# Nanobody designs against a molybdopterin synthase sulfur carrier subunit

Target, the molybdopterin synthase sulfur carrier subunit from Chitinophagaceae: MQSFFRVKGQMMETTILFFGQLTDITGKSSIVFDTTGIQDTDQLKEKLYETYPALRNSKYIIAIDKELIAQAGKIKPGATIAFLPPFSGG

Starting nanobody, numbered sequentially along the chain: QVQLQESGGGLVQAGGSLRLSCAASERLDSLAVMGWFRQGPGKEREFAAAIALRIDIRYYADSVKGRFTISRDNDKNTVYLQMNSLKPDDTAVYYCAAGLNLRSWRLHRESEYDYWGQGTQVTVSS

Structure prediction before any mutation:
Amino acid sequence: MQSFFRVKGQMMETTILFFGQLTDITGKSSIVFDTTGIQDTDQLKEKLYETYPALRNSKYIIAIDKELIAQAGKIKPGATIAFLPPFSGG
Amino acid sequence: QVQLQESGGGLVQAGGSLRLSCAASERLDSLAVMGWFRQGPGKEREFAAAIALRIDIRYYADSVKGRFTISRDNDKNTVYLQMNSLKPDDTAVYYCAAGLNLRSWRLHRESEYDYWGQGTQVTVSS
């Protein structure tokens, strides 16, 4: 029996930050997440929901590298992505 | 009462760079948000850039994204707007604004800001 070893050329990891009540869902304020093959924040959300299903039913907004985004944003190697809860009084 | 003083405006050639400063009379850690708005000739005042100071989160208008960078120096109680690749359409009076409380993530709304500077003129020649 012969095994073939394939080395994937590049893996990508992304630091993800959770603020406020979102930490109750994730149990963590920060994670390092495997984002290999994930190109934008819409794809990232779907992968995160596999790990944290309750996040799908939560309201939040996203920042990439400390910049708020209004639409799906591209994820570059080394990016930091923050999930920010809405304001409850507002 | 928060006082805001803009500086750094002037005449610059298209393609050039300019850095605006906004000095606040209070510590930046006592403010929730600071932003830059601009009013071009014959136009309504429009949002350019903002920073949520407590968590260092920035937001930019689409028209300036990639060219303008907002930053701060806490020791000087000052926020900056670095403006690169300037275009004639960037010609405007630039106003600094500050909010005591962050009421929402709609940082482009003037209603988020309680205090305003008197403005500094930026003129970009072709």

All structures and outcomes here were predicted by computation, and none was checked by experiment.

## Valine in place of Leu102

The binder's Leu102, in CDR3, packed against the target's Phe87. Putting valine there was predicted to be harmful relative to the parent, the best design so far. The variant had no reliable pose, perhaps because the shorter side chain held Phe87 less securely. The starting design remained the parent.

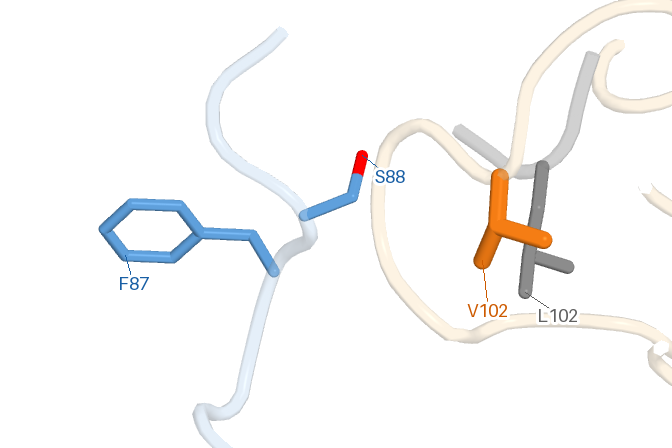
Valine (orange) in place of the binder's Leu102 (gray), with target residues Phe87 and Ser88 (blue). These views use one predicted model apiece and draw its polar contacts as dashes; only those that persist from model to model count as bonds in the text.

## Valine in place of Leu102, leucine in place of Trp105

This trial combined the same valine with leucine at CDR3 position 105. The binder's Trp105 had contacted the target's Ile61, Leu68, Leu84 and Phe87 and hydrogen-bonded to the backbone of its Pro85. The pair was expected to hurt and was dropped. Again no dependable pose emerged. Leucine lacks tryptophan's broad ring and hydrogen-bond donor, but its effect could not be separated from the valine's.

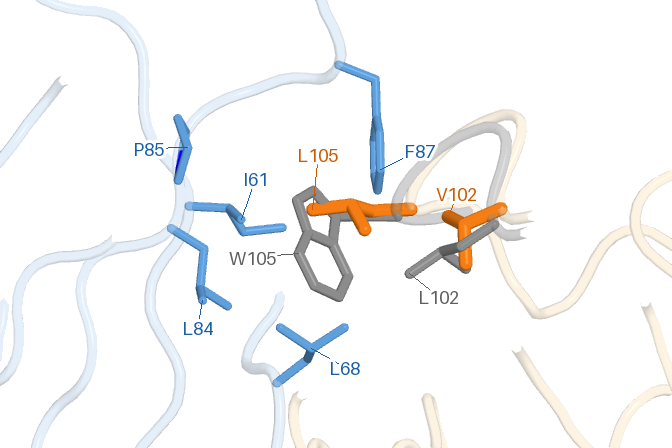
Leucine and valine in place of Trp105 and Leu102, overlaid on the parent's pose, with target Ile61, Leu68, Leu84, Pro85 and Phe87.

## Leucine in place of Ile55

In CDR2, the binder's Ile55 only grazed Phe19 and Leu84, both on target strands. Leucine was predicted to be helpful, and this variant became the parent. Leu55 packed against Phe19, while the binder's Ile57 gained contact with Leu84. Moving the side chain's branch outward probably gave a closer fit to this hydrophobic surface.

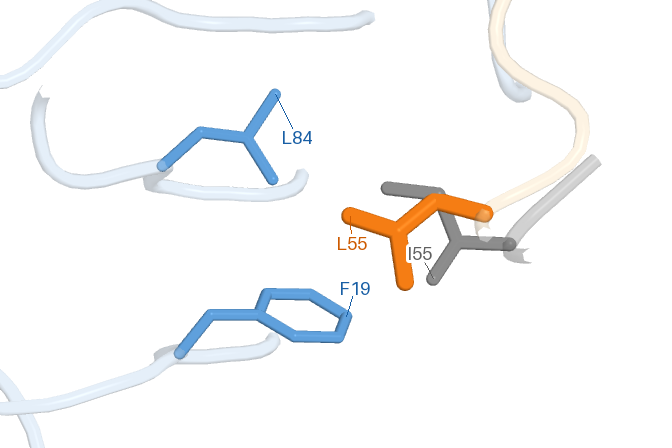
Leucine in place of Ile55, with target Phe19 and Leu84.

## Valine in place of Ile57

The binder's Ile57, also in CDR2, lay against the target's Ala63, Lys66, Leu68 and Leu84. Trimming it to valine was expected to hurt, so isoleucine stayed. Val57 retained only Leu68, suggesting that the extra carbon was needed to span the site.

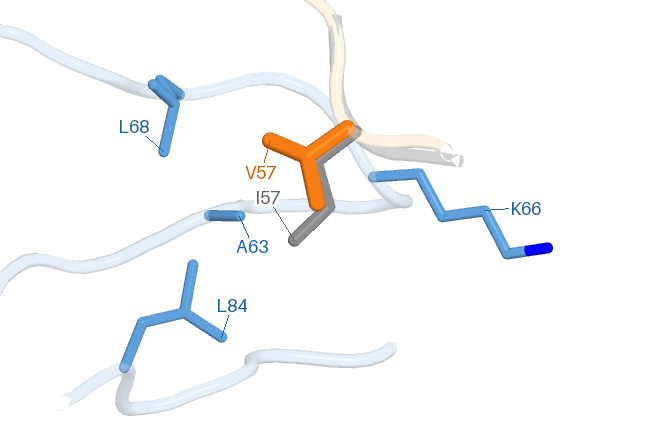
Valine in place of Ile57, with target Ala63, Lys66, Leu68 and Leu84.

## Arginine in place of Leu100

The binder's Leu100, in CDR3, made no lasting contact with the target. Arginine there was predicted to be helpful and joined Leu55 in the new parent. Arg100 had no stable partner on the target either, so the contacts did not explain the gain.

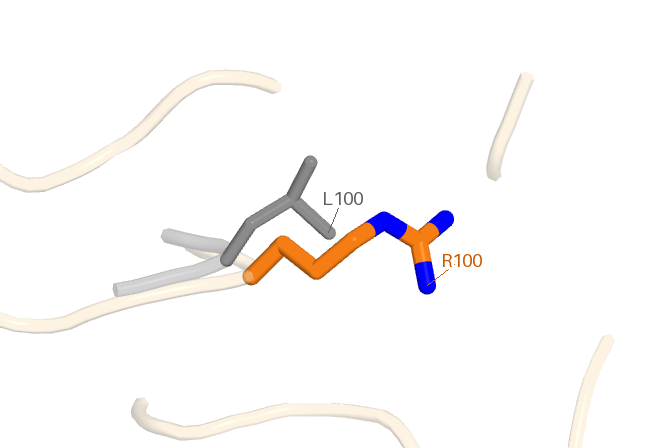
Arginine in place of Leu100, with no target residue near enough to show.

## Tyrosine in place of Ser104

Ser104 of the binder's CDR3 brushed the target's Phe87. The change to tyrosine was expected to hurt badly and was rejected. Tyr104 did pack against Phe87, so added contact did not ensure a better design. Its bulk may have disturbed the loop beside the binder's Trp105.

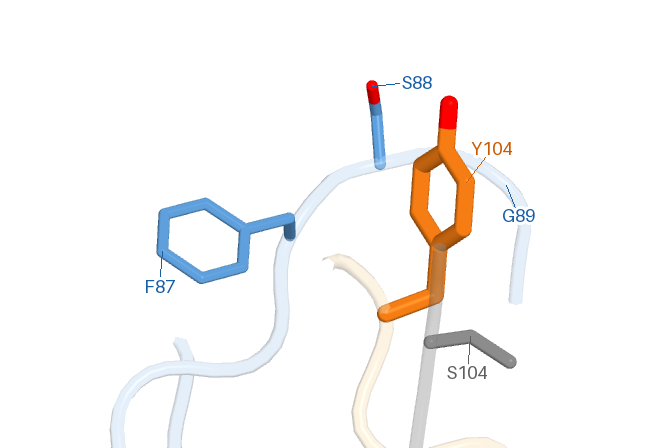
Tyrosine in place of Ser104, with target Phe87, Ser88 and Gly89.

## Tryptophan in place of Asp56

The binder's Asp56, in CDR2, packed against Lys66 in a target loop and formed a salt bridge with it. Tryptophan was predicted to be harmful, leaving the parent unchanged. Trp56 made only glancing contact with the lysine, and losing the charge pair was the likely cost.

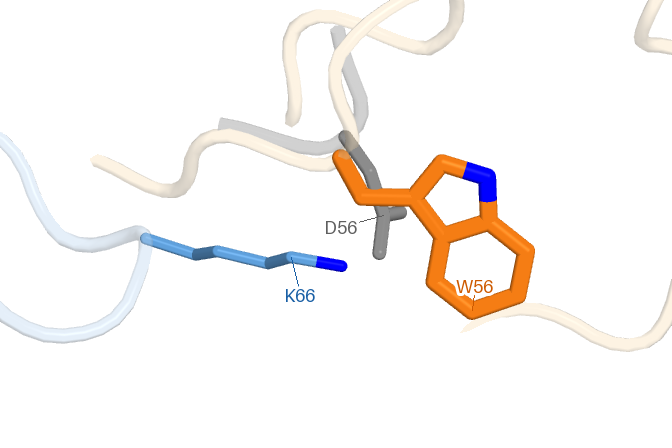
Tryptophan in place of Asp56, with target Lys66.

## Glutamine in place of Arg58

The backbone of the binder's Arg58, in CDR2, hydrogen-bonded to the backbone of the target's Lys66 and Leu68. Glutamine was predicted to be very harmful and was not kept. The variant could not be placed confidently on the target. Glutamine can make the same backbone bonds, so arginine's side chain probably mattered too, perhaps through its positive charge near the target's Asp65 and Glu67.

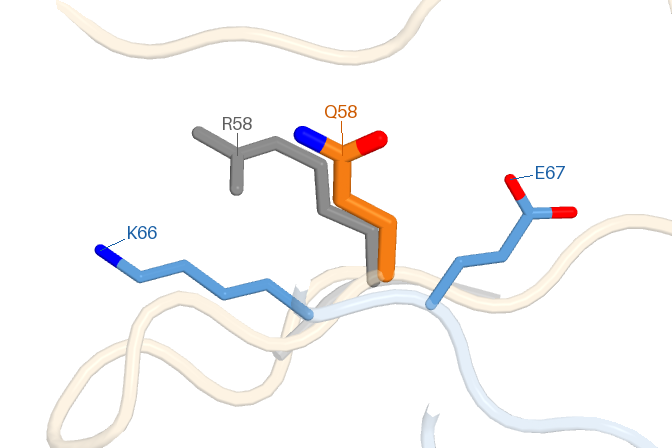
Glutamine in place of Arg58, with target Lys66 and Glu67.

## Aspartate in place of Ile57

In the current parent, the binder's Ile57 rested on the target's Lys66, Leu68 and Leu84. Aspartate was expected to hurt severely, and isoleucine was retained. The pose became uncertain, plausibly because a short, charged group faced the target's leucines. Together with the valine trial, this suggested a need for both length and hydrophobicity.

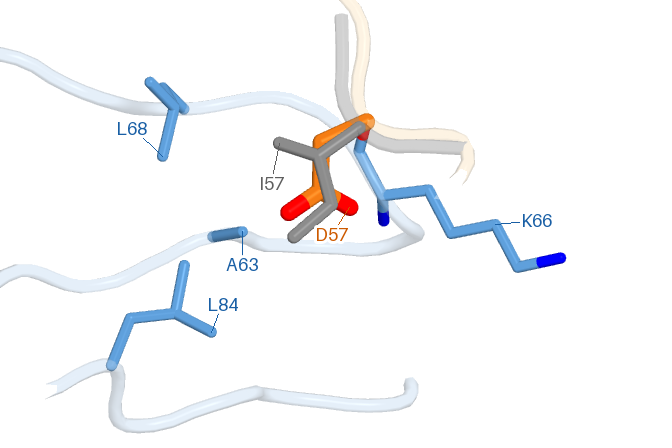
Aspartate in place of Ile57, overlaid on the parent's pose, with target Ala63, Lys66, Leu68 and Leu84.

## Valine in place of Leu102, alongside Leu55 and Arg100

Valine was tried again in the updated parent, where the binder's Leu102 still packed against the target's Phe87. It was predicted to be harmful here too and was discarded. Val102 left Phe87 and only skimmed the target's C-terminal Ser88, Gly89 and Gly90. The binder's Trp105 picked up the target's Pro86, but this apparently did not make up for the lost packing.

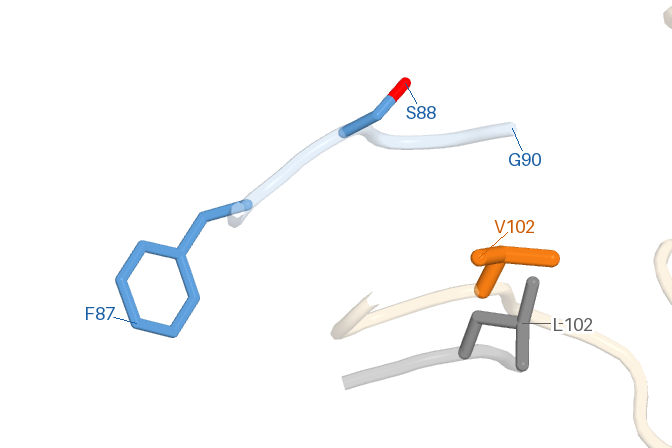
Valine in place of Leu102, with target Phe87, Ser88 and Gly90.

## Phenylalanine in place of Trp105

The binder's Trp105 spanned the target's Ile61, Leu68, Leu84 and Phe87 and hydrogen-bonded to the Pro85 backbone. Phenylalanine was predicted to be strongly harmful, so tryptophan stayed. Phe105 kept Ile61, Leu68 and Leu84 but lost Phe87, and a backbone-to-backbone bond with the target's Pro86 replaced the bond to Pro85. The binder's Leu102 also lost Phe87, which Ser104 now packed against. The smaller ring, lacking an indole NH, seemed unable to hold the same CDR3 arrangement.

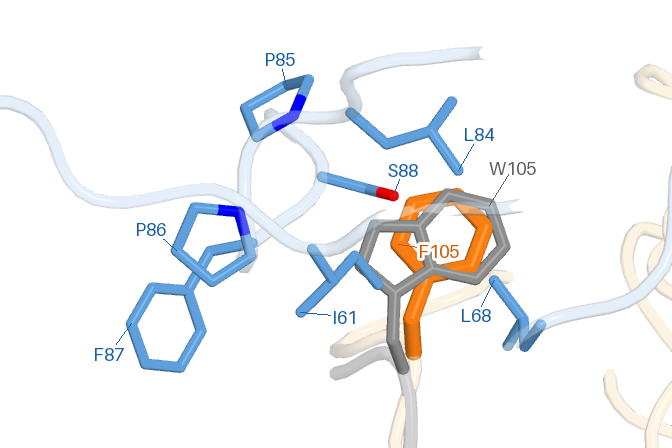
Phenylalanine in place of Trp105, with target Ile61, Leu68, Leu84, Pro85, Pro86, Phe87 and Ser88.

## Tryptophan in place of Tyr59

Tyr59, in the binder's CDR2, lay on the target's Leu68. Enlarging it to tryptophan was expected to hurt greatly, and the parent stood. Trp59 kept Leu68 and also reached the target's Ile69 and Ala70. The wider contact offered no explanation for the loss, though the larger ring may have fitted awkwardly.

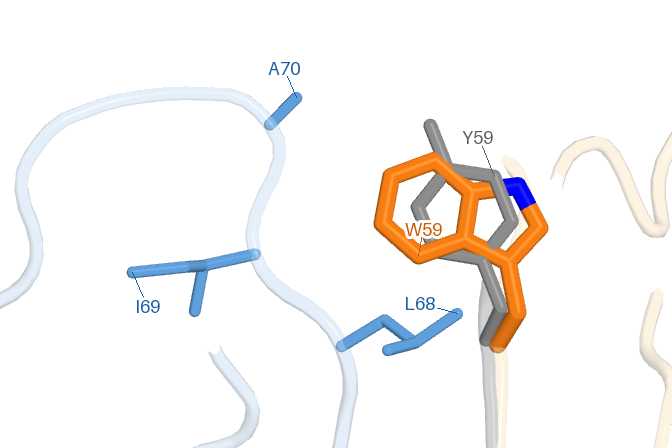
Tryptophan in place of Tyr59, with target Leu68, Ile69 and Ala70.

## Glutamate in place of Arg54, arginine in place of Glu110

Neither the binder's Arg54 in CDR2 nor its Glu110 in CDR3 touched the target consistently. Reversing both charges was expected to help, and the pair was carried into the new parent. Neither replacement formed a lasting target contact. Net charge was unchanged, so its distribution may have mattered, but neither change could be credited alone.

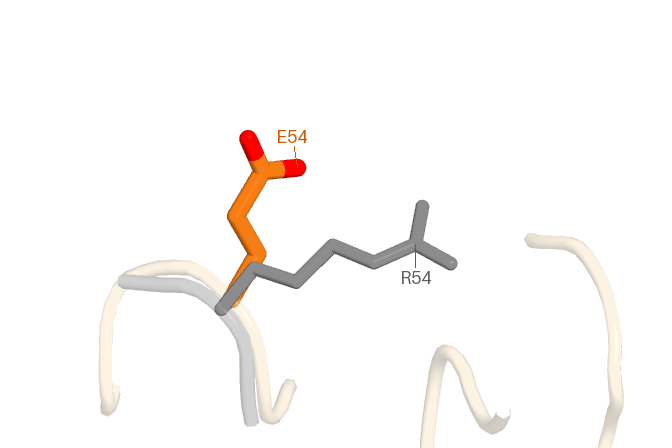
Glutamate in place of Arg54, with no target residue near enough to show.

## Valine in place of Leu102, phenylalanine in place of Arg103

In the binder's CDR3, Leu102 packed against the target's Phe87 and Arg103 lightly touched it. Together, valine and phenylalanine were predicted to be very harmful, and neither was adopted. Val102 did pack against Phe87 this time, while Phe103 only grazed the target's Phe87, Ser88 and Gly90. A largely exposed aromatic ring may have added to valine's cost, but phenylalanine was never tried alone.

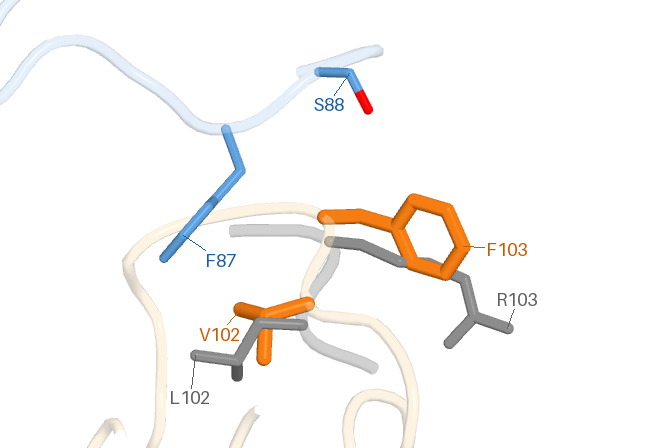
Phenylalanine and valine in place of Arg103 and Leu102, with target Phe87 and Ser88.

## Phenylalanine in place of Leu107

The binder's Leu107, in CDR3, sat against the target's Leu68. Phenylalanine was expected to hurt considerably and was set aside. Phe107 still contacted Leu68, but the binder's Leu55 lost the target's Phe19. The bulkier ring may have shifted the nanobody enough to loosen packing elsewhere.

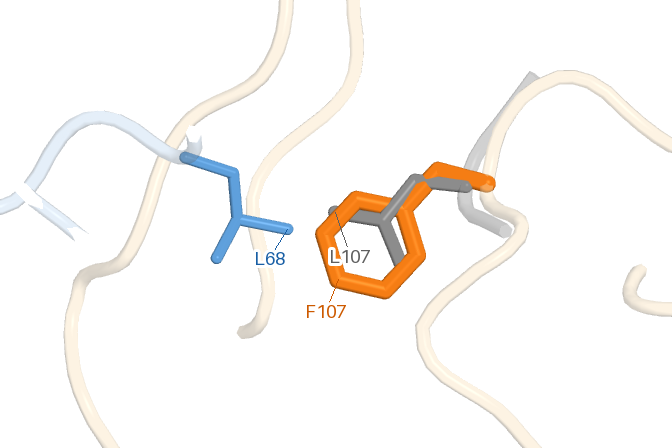
Phenylalanine in place of Leu107, with target Leu68.

## Aspartate in place of Arg103

The binder's Arg103 had only marginal contact with the target's Phe87. Aspartate was predicted to be harmless, though no improvement, so the parent kept arginine. Asp103 brushed Phe87 in much the same way, suggesting that the sign of this peripheral charge mattered little.

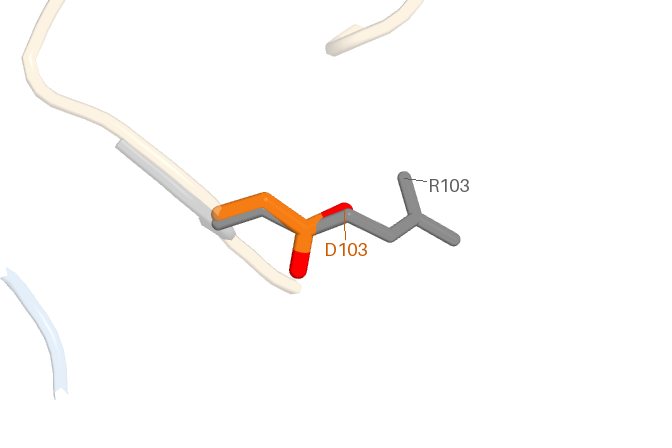
Aspartate in place of Arg103, with no target residue near enough to show.

## The resulting design

The best design carried glutamate in place of Arg54, leucine in place of Ile55, arginine in place of Leu100 and arginine in place of Glu110. It was predicted to be far better than the start, with moderate confidence in its interface.

Final sequence: QVQLQESGGGLVQAGGSLRLSCAASERLDSLAVMGWFRQGPGKEREFAAAIALELDIRYYADSVKGRFTISRDNDKNTVYLQMNSLKPDDTAVYYCAAGRNLRSWRLHRRSEYDYWGQGTQVTVSS

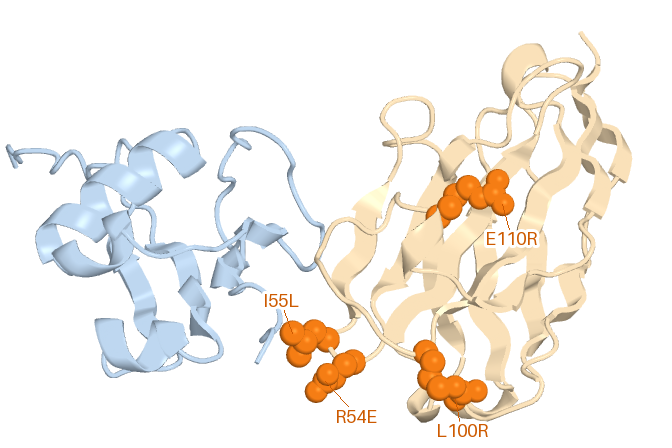
The final complex, with the target pale blue, the binder pale orange and side chains that differ from the start as orange spheres.

## What the predictions favored

The modelled interface rested on hydrophobic packing around the target's Leu68, Leu84 and Phe87. The predictions favored tryptophan at binder position 105, covering these residues and Ile61 while bonding to the Pro85 backbone. Around it they preferred closely fitted binder side chains: Leu55 on Phe19, Ile57 on Lys66, Leu68 and Leu84, Leu102 on Phe87, and Tyr59 and Leu107 on Leu68.

Along the neighboring target loop, they favored the binder's Asp56 for its salt bridge to Lys66. They also favored its Arg58, which in the final design bonded to the backbone of Asp65, Lys66 and Leu68. The binder's framework Tyr60 packed against the target's Glu67 but was never varied.

The changes to avoid in the binder were smaller side chains at 57, 102 and 105, a charge at 57, loss of the charges at 56 and 58, and bulkier aromatics at 59, 104 and 107. Predicted gains came from a subtle reshaping at 55 and from charge changes outside the contact surface, whose benefit remained unexplained.